Tuning a nanobody against a (2Fe-2S) ferredoxin domain

The target is a (2Fe-2S) ferredoxin domain-containing protein from Leptolyngbyaceae: MRQVLVCQYTNCLANGSAEVLQAFQQQAEAIATVVDCGCQGQCNMGPTVRVLPDEIWYCRVKPDDVPEIVQRHLQHGEVVDRLLHPRLHPNYL

The starting binder is a nanobody: EVQLLESGGGLVQAGDSLRLSCAASGRTYIIFYMGWFRQAPGKEREFVAAIDWRDGSTYYADSVKGRFTISRDNAKNTVYLQMNSLKPEDTAIYYCAATNHVTLTGLPPAETYKYWGQGTQVTVSS

Predicted structure:
């Protein structure tokens, strides 16, 4: 089962990550473990969302983006490319 | 988007070796699996080999296991298919393919591959 970590640190909260967390909790509870987390060093790109064990980092996630992440990524394994963090990704060189 | 550019195909004799290359360009950080499929005349396209870009795990079709080796050069965003001990049965158009799908186990299904090269012909004569 996948885990969805939604950053709730200062800058992410200022950019609406509480609403992002709530949206994941409401829409993904059957297929993923949704948790809040502290600073992961990327709040300048907030709200940040990390999906494990895939090690996918999404950035600038808004509540309206959550249905797409749930449907494409969590349900079907398709990474949502437009939200993908441009530098933090697990593609080992 | 992602563009895939194949090279290295040709005509060889049975028992020879050949190395195919596939260079990815564009938004290459969205690629999570990359590999090779082939299609012989009158047959369906079939999986050959793939590499998980995240951890380097490799996967092979049974028909090529032990003879073909997939590898990557991360600095060039390139995968290679080293094909040894070639047989006439390996004659096909070889396609490079990539996907932005991830799975919890094994390879993504073949239908999830979104990015395809134009194909390169490999012909193995007796």
């Amino acid at each position: 089962m996948r885990q969805v970590l939604v950053c709730q640190y200062t800058n992410c909260l200022a950019n609406g990550s509480a609403e992002v967390l709530q949206a994941f909790q409401q829409q993904a509870e059957a297929i993923a473990t949704v948790v809040d987390c502290g600073c992961q060093g990327q709040c300048n790109m907030g709200p940040t969302v990390r999906v494990l064990p895939d090690e996918i980092w999404y950035c600038r996630v808004k509540p309206d983006d959550v249905p797409e992440i749930v449907q494409r990524h969590l349900q079907h394994g398709e990474v949502v490319d437009r939200l993908l963090h441009p530098r933090l990704h697990p593609n080992y060189l | 988007e992602v563009q895939l550019l194949e090279s290295g195909g040709g005509l060889v004799q049975a028992g020879d070796s050949l190395r195919l290359s596939c260079a990815a360009s564009g938004r290459t950080y969205i690629i999570f699996y990359m590999g090779w499929f082939r299609q012989a005349p009158g047959k369906e396209r079939e999986f050959v080999a793939a590499i998980d870009w995240r951890d380097g795990s490799t996967y092979y079709a049974d028909s090529v296991k032990g003879r073909f080796t997939i590898s990557r050069d991360n600095a060039k965003n390139t995968v290679y298919l080293q094909m040894n001990s070639l047989k006439p049965e390996d004659t096909a158009i070889y396609y490079c393919a990539a996907t932005n799908h991830v799975t919890l186990t094994g390879l993504p299904p073949a239908e999830t591959y979104k990015y395809w090269g134009q194909g390169t012909q490999v012909t193995v004569s007796s």

The site is mostly loops. The binder's CDR3 lies along target G77 to D81 and reaches R2, P53 and D54. CDR1 covers the target's hydrophobic I56, V79, L84 and P86, while CDR2 meets target P90 and N91. Numbering is sequential along each chain and follows no antibody scheme.

All structures and outcomes here are computed, with no experiment behind them. Each round edits the parent, the best design so far.

1. Imagine the starting design with D52N and H101R. How would its affinity compare? It is predicted to be lower. In the parent, binder D52 has no steady target contact, while H101 rests against target G77 and E78. The variant cannot be placed reliably, so neither edit can be singled out.

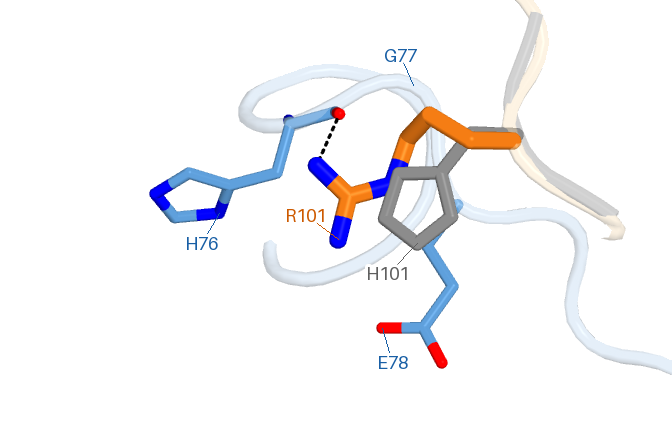
H101R beside target H76, G77 and E78, with the old side chain gray, the new one orange and target residues blue. The close-ups each come from a single predicted structure, whose polar contacts are dashed; a bond that most other predictions lack is treated as absent in the text.

2. Is D55S with N100F an upgrade or a downgrade? A large predicted downgrade. Binder D55 makes no steady contact, but N100 hydrogen-bonds to target D81 and the backbone of V79. Phenylalanine cannot supply side-chain hydrogen bonds, a plausible cause, though the edits come together and the variant's pose is uncertain.

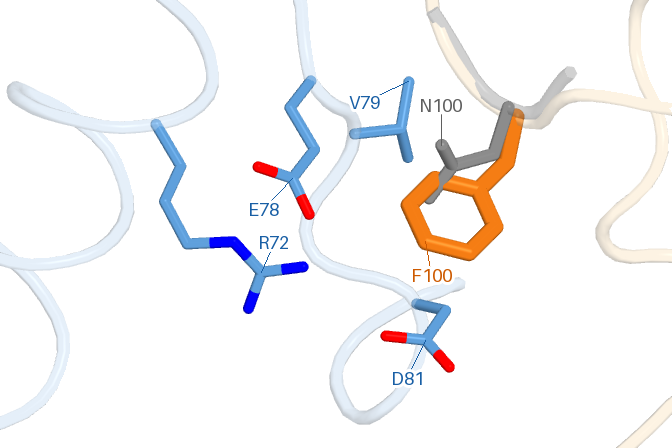
N100F among target R72, E78, V79 and D81.

3. Does the H101W variant hold the target more tightly? Seemingly not; its predicted grip stays similar, and the parent remains. Tryptophan keeps the contacts with target G77 and E78 and adds H76, while binder Y29 loses a backbone hydrogen bond to target N91. The changes may offset each other.

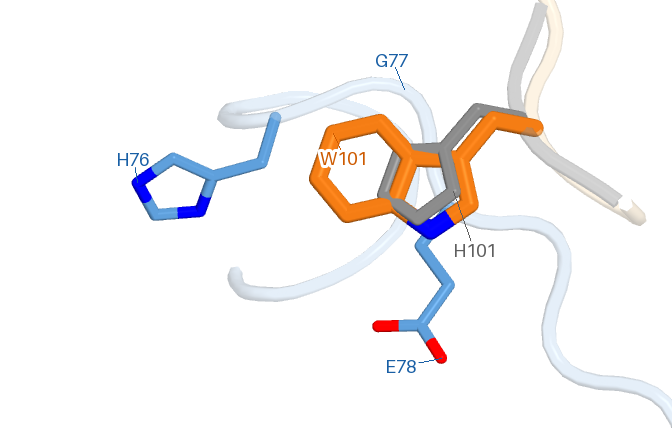
H101W beside target H76, G77 and E78.

4. Should H101Y with L104I be avoided? No, the pair boosts predicted binding and is carried forward. Tyrosine adds contact with target H76 and a hydrogen bond to E78. Isoleucine keeps leucine's contacts with target R2 and P53 and reaches M1, while binder Y29 leaves target H89. Either edit could supply the gain.

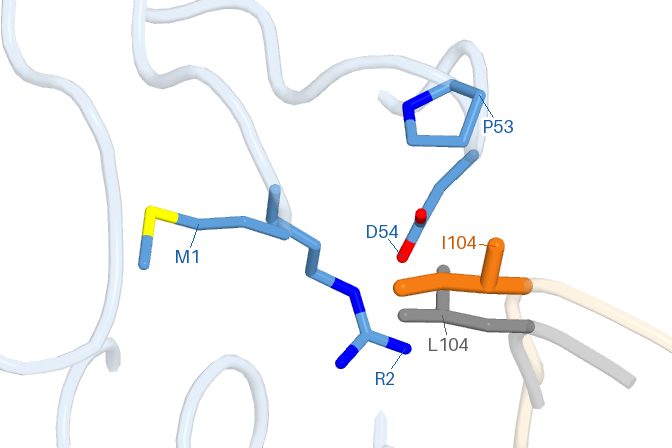
L104I near target M1, R2, P53 and D54.

5. Which better describes the Y101W variant, stronger than the new parent or weaker? Neither; it is predicted to bind equivalently, so tyrosine stays. Tryptophan covers the same target residues, H76 to E78, without the hydrogen bond to E78. That bond therefore seems dispensable when a large ring covers this loop.

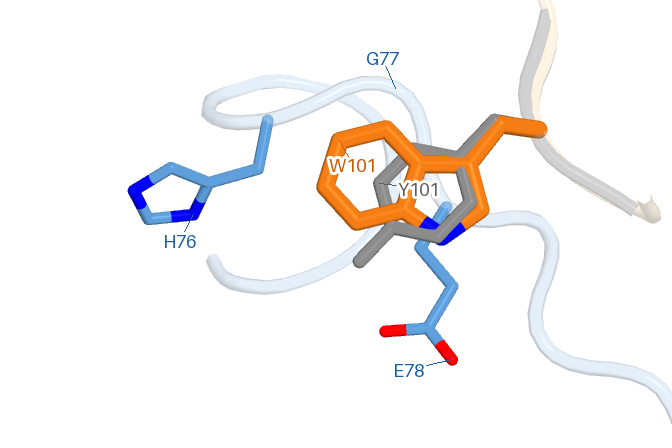
Y101W beside target H76, G77 and E78.

6. Suppose the binder differs from the parent only by D55N. What happens to its affinity? It is predicted to be roughly unchanged, and D55 stays. Neither side chain at this CDR2 position touches the target steadily, which may be why removing the charge matters little.

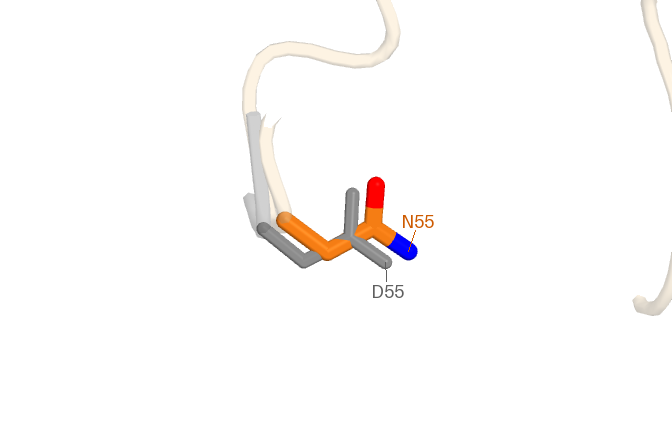
D55N, with no target residue close enough to draw.

7. Does combining R27Y and V102D upgrade or downgrade binding? The prediction is a steep downgrade. In the parent, R27 hydrogen-bonds to the backbone of target D81, and V102 nestles against target D54 and V79. A new carboxylate beside target D54 could be repelled, but with two edits and no dependable pose, that remains an inference.

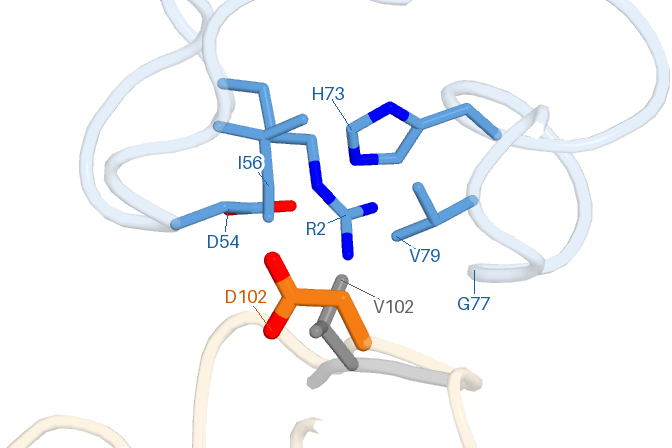
V102D laid onto the parent's pose, near target R2, D54, I56 and V79.

8. Does W53L tighten the binder's hold? Seemingly yes: predicted binding improves, and the edit joins the parent. Tryptophan only grazes target P90, and leucine only grazes P90 and N91, so direct contacts explain little. Binder T28 gains a hydrogen bond to the backbone of target N91, suggesting that a smaller side chain lets the neighboring loops settle differently.

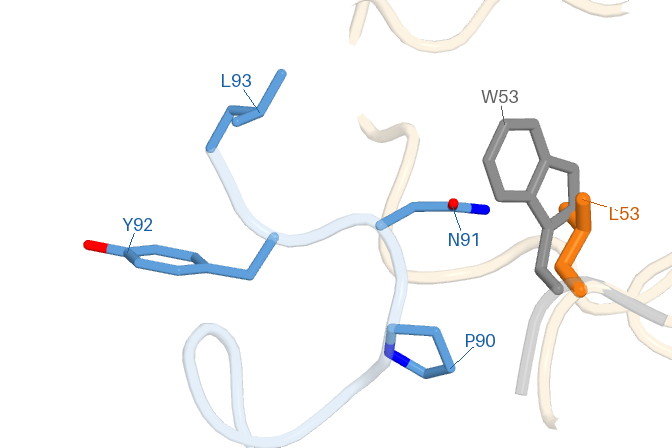
W53L near target P90, N91, Y92 and L93.

9. Is Y29R with Y101K a pair to avoid? Yes, predicted binding drops sharply, and no reliable pose emerges. The parent's Y29 lies against target L84 and P86, and its Y101 against target G77 and E78. Flexible, charged chains may replace these rings poorly, though their separate effects are unknown.

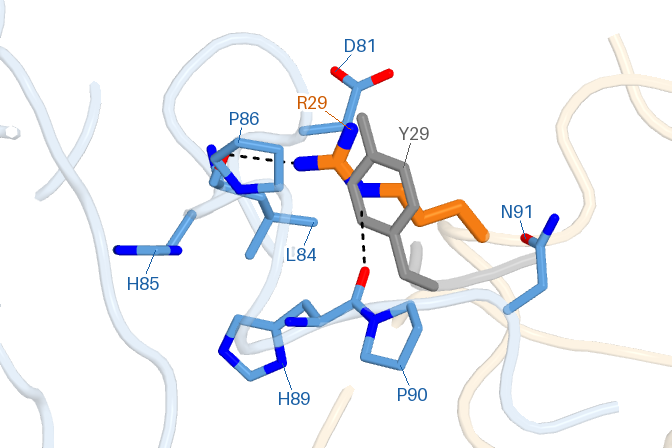
Y29R near target L84, H85, P86, H89 and N91.

10. Is the Y101R variant a stronger binder than the parent, or a weaker one? A much weaker one, by prediction. Arginine forms a salt bridge with target E78 and a hydrogen bond to the backbone of H76, but loses tyrosine's contact with G77. Since histidine and tryptophan also serve here, a ring against this loop seems to matter more than complementary charge.

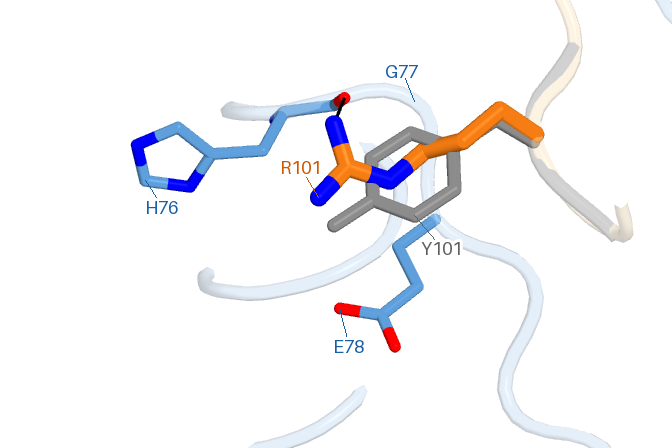
Y101R beside target H76, G77 and E78.

11. Picture the parent with only I104F added. How would its affinity compare? It is computed to be lower, so isoleucine stays. Both side chains touch target R2 and P53, leaving the loss unexplained by contacts. A rigid ring may fit this spot less well than a smaller aliphatic chain.

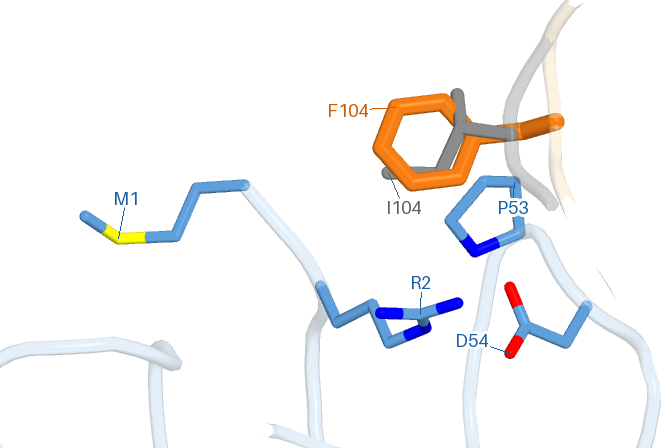
I104F near target M1, R2, P53 and D54.

12. Is Y29L with Y101D a step up or a step down? A long step down in predicted binding, with no trustworthy pose. Leucine offers less surface than the ring that meets target L84 and P86, and aspartate puts negative charge where tyrosine hydrogen-bonds to target E78. Either or both could be responsible.

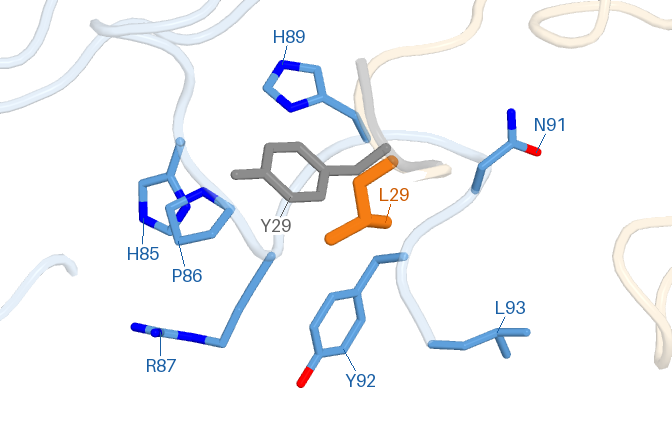
Y29L laid onto the parent's pose, near target H85, P86, H89 and N91.

13. Does the I30L variant grip the target more firmly? Seemingly yes; its modelled grip improves, and it becomes the parent. Both isomers touch target D81 and L84, but their neighbors shift. Binder T28 now hydrogen-bonds to the side chain of target N91 instead of its backbone and touches L93, and binder Y29 reaches N91 too. Binder R27 and I31 lose hydrogen bonds. Moving the side chain's branch point may reseat CDR1 favorably overall.

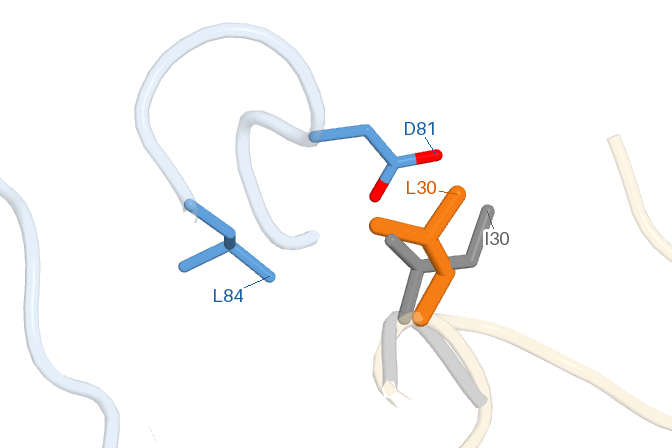
I30L beside target D81 and L84.

14. Should R54I be avoided? Yes, predicted binding falls heavily. Binder R54 hydrogen-bonds to the backbone of target D54 and leans on target Y92. The variant has no reliable pose, but isoleucine is shorter and its side chain cannot donate that bond, which may explain the loss.

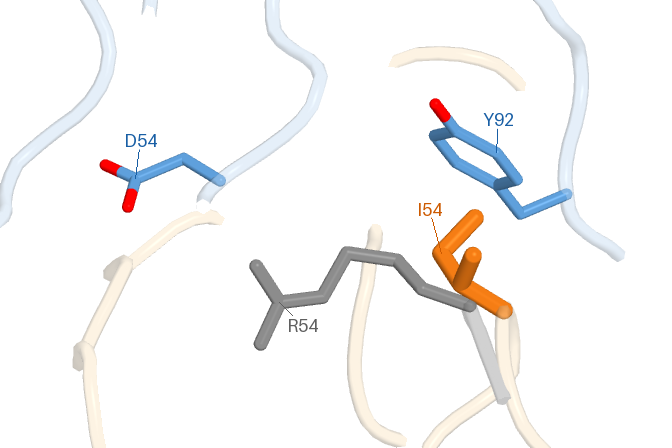
R54I laid onto the parent's pose, beside target D54 and Y92.

15. Does V102L make a stronger binder or a weaker one? A far weaker one is predicted. Leucine keeps valine's backbone bonds to target R2 and G77 and its contacts with D54 and V79, and even adds I56. However, binder T28 and Y29 lose contacts with target N91, and Y29 trades target P86 for H89. Extra bulk in a snug space may displace the binder.

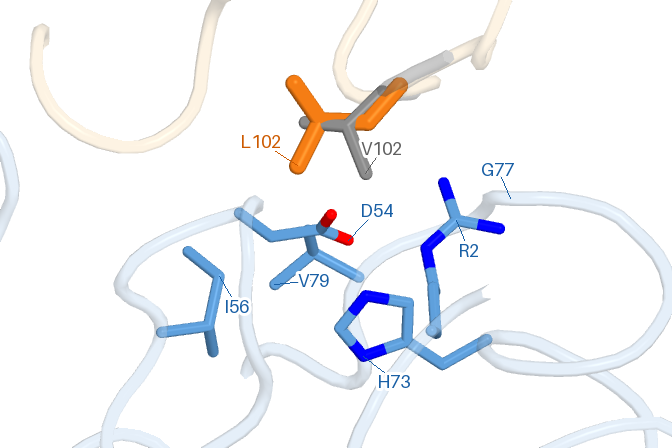
V102L among target R2, D54, I56, G77 and V79.

16. Imagine instead the parent with V102T. Where would its affinity stand? Far lower, according to the prediction. Threonine keeps the backbone bonds and adds a hydrogen bond to target D54, yet loses contact with V79. Binder L30 also leaves target L84, and binder F32 leaves target Y92. Threonine is about valine's size, so this position seems to need a nonpolar side chain as well as a compact one.

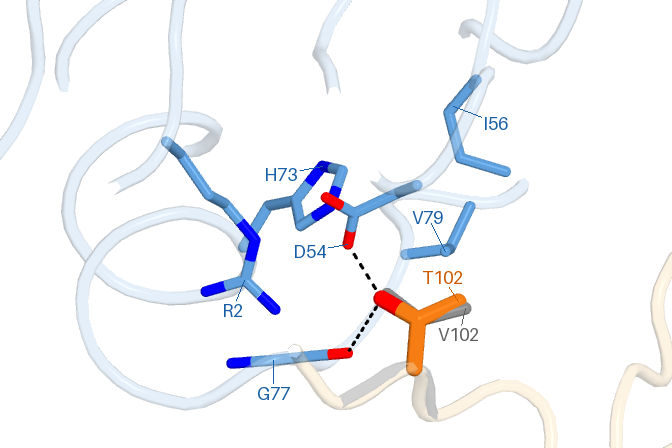
V102T among target R2, D54, I56, G77 and V79.

17. For binding, is L30Y an upgrade or a downgrade? A large computed downgrade, so leucine stays. Tyrosine still touches target D81 and L84, but binder Y29, F32 and R72 lose contacts with target N91, H89 and Y92, respectively. The ring may push CDR1 out of place, and a new salt bridge from binder K114 to target E78 apparently cannot compensate.

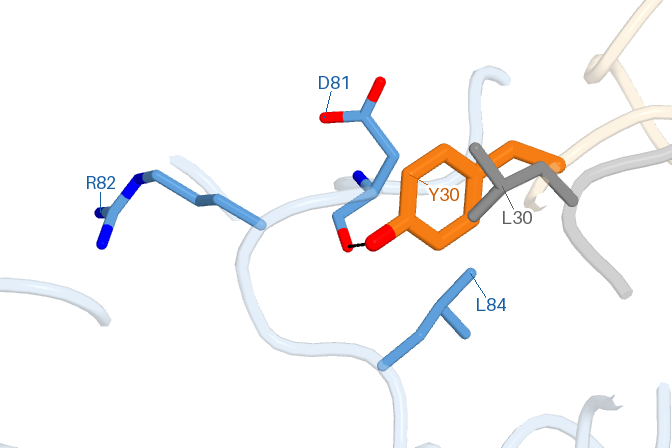
L30Y beside target D81, R82 and L84.

The best design comes from round 13, carries I30L, W53L, H101Y and L104I, and is predicted to bind far better than the start: EVQLLESGGGLVQAGDSLRLSCAASGRTYLIFYMGWFRQAPGKEREFVAAIDLRDGSTYYADSVKGRFTISRDNAKNTVYLQMNSLKPEDTAIYYCAATNYVTITGLPPAETYKYWGQGTQVTVSS

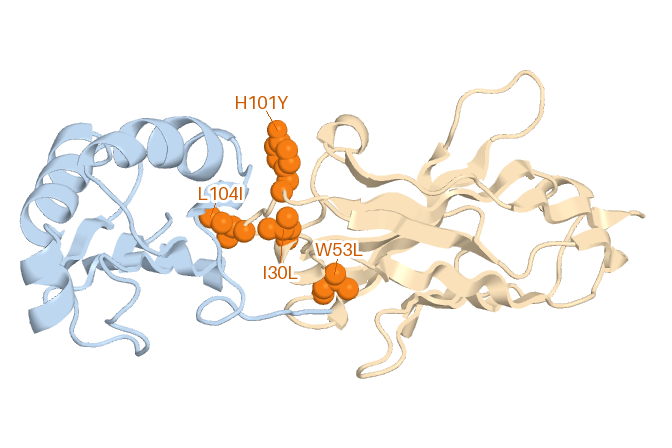
The final complex, with the target pale blue, the binder pale orange and the side chains that differ from the start as orange spheres.

In this confidently modelled interface, the binder's N100 and V102 pair backbone to backbone with target V79 and G77. Along CDR3, the predictions favor an aromatic ring at 101, compact nonpolar valine at 102, and isoleucine over phenylalanine at 104. Hydrogen-bonding N100 also looks worth keeping, as does aromatic Y29 in CDR1, though both are changed only in paired edits.

Elsewhere on the binder, the predictions favor leucine at 30 against target D81 and L84, leucine at 53, which ends up against target Y92 and L93, and arginine at 54 reaching the backbone of target D54. Binder F32, never edited, covers target I56 and V79. The predictions discourage extra bulk at binder positions 30, 102 and 104, a polar side chain at 102, a short hydrophobic one at 54, and trading the ring at 101 for a charge, even one that makes a salt bridge.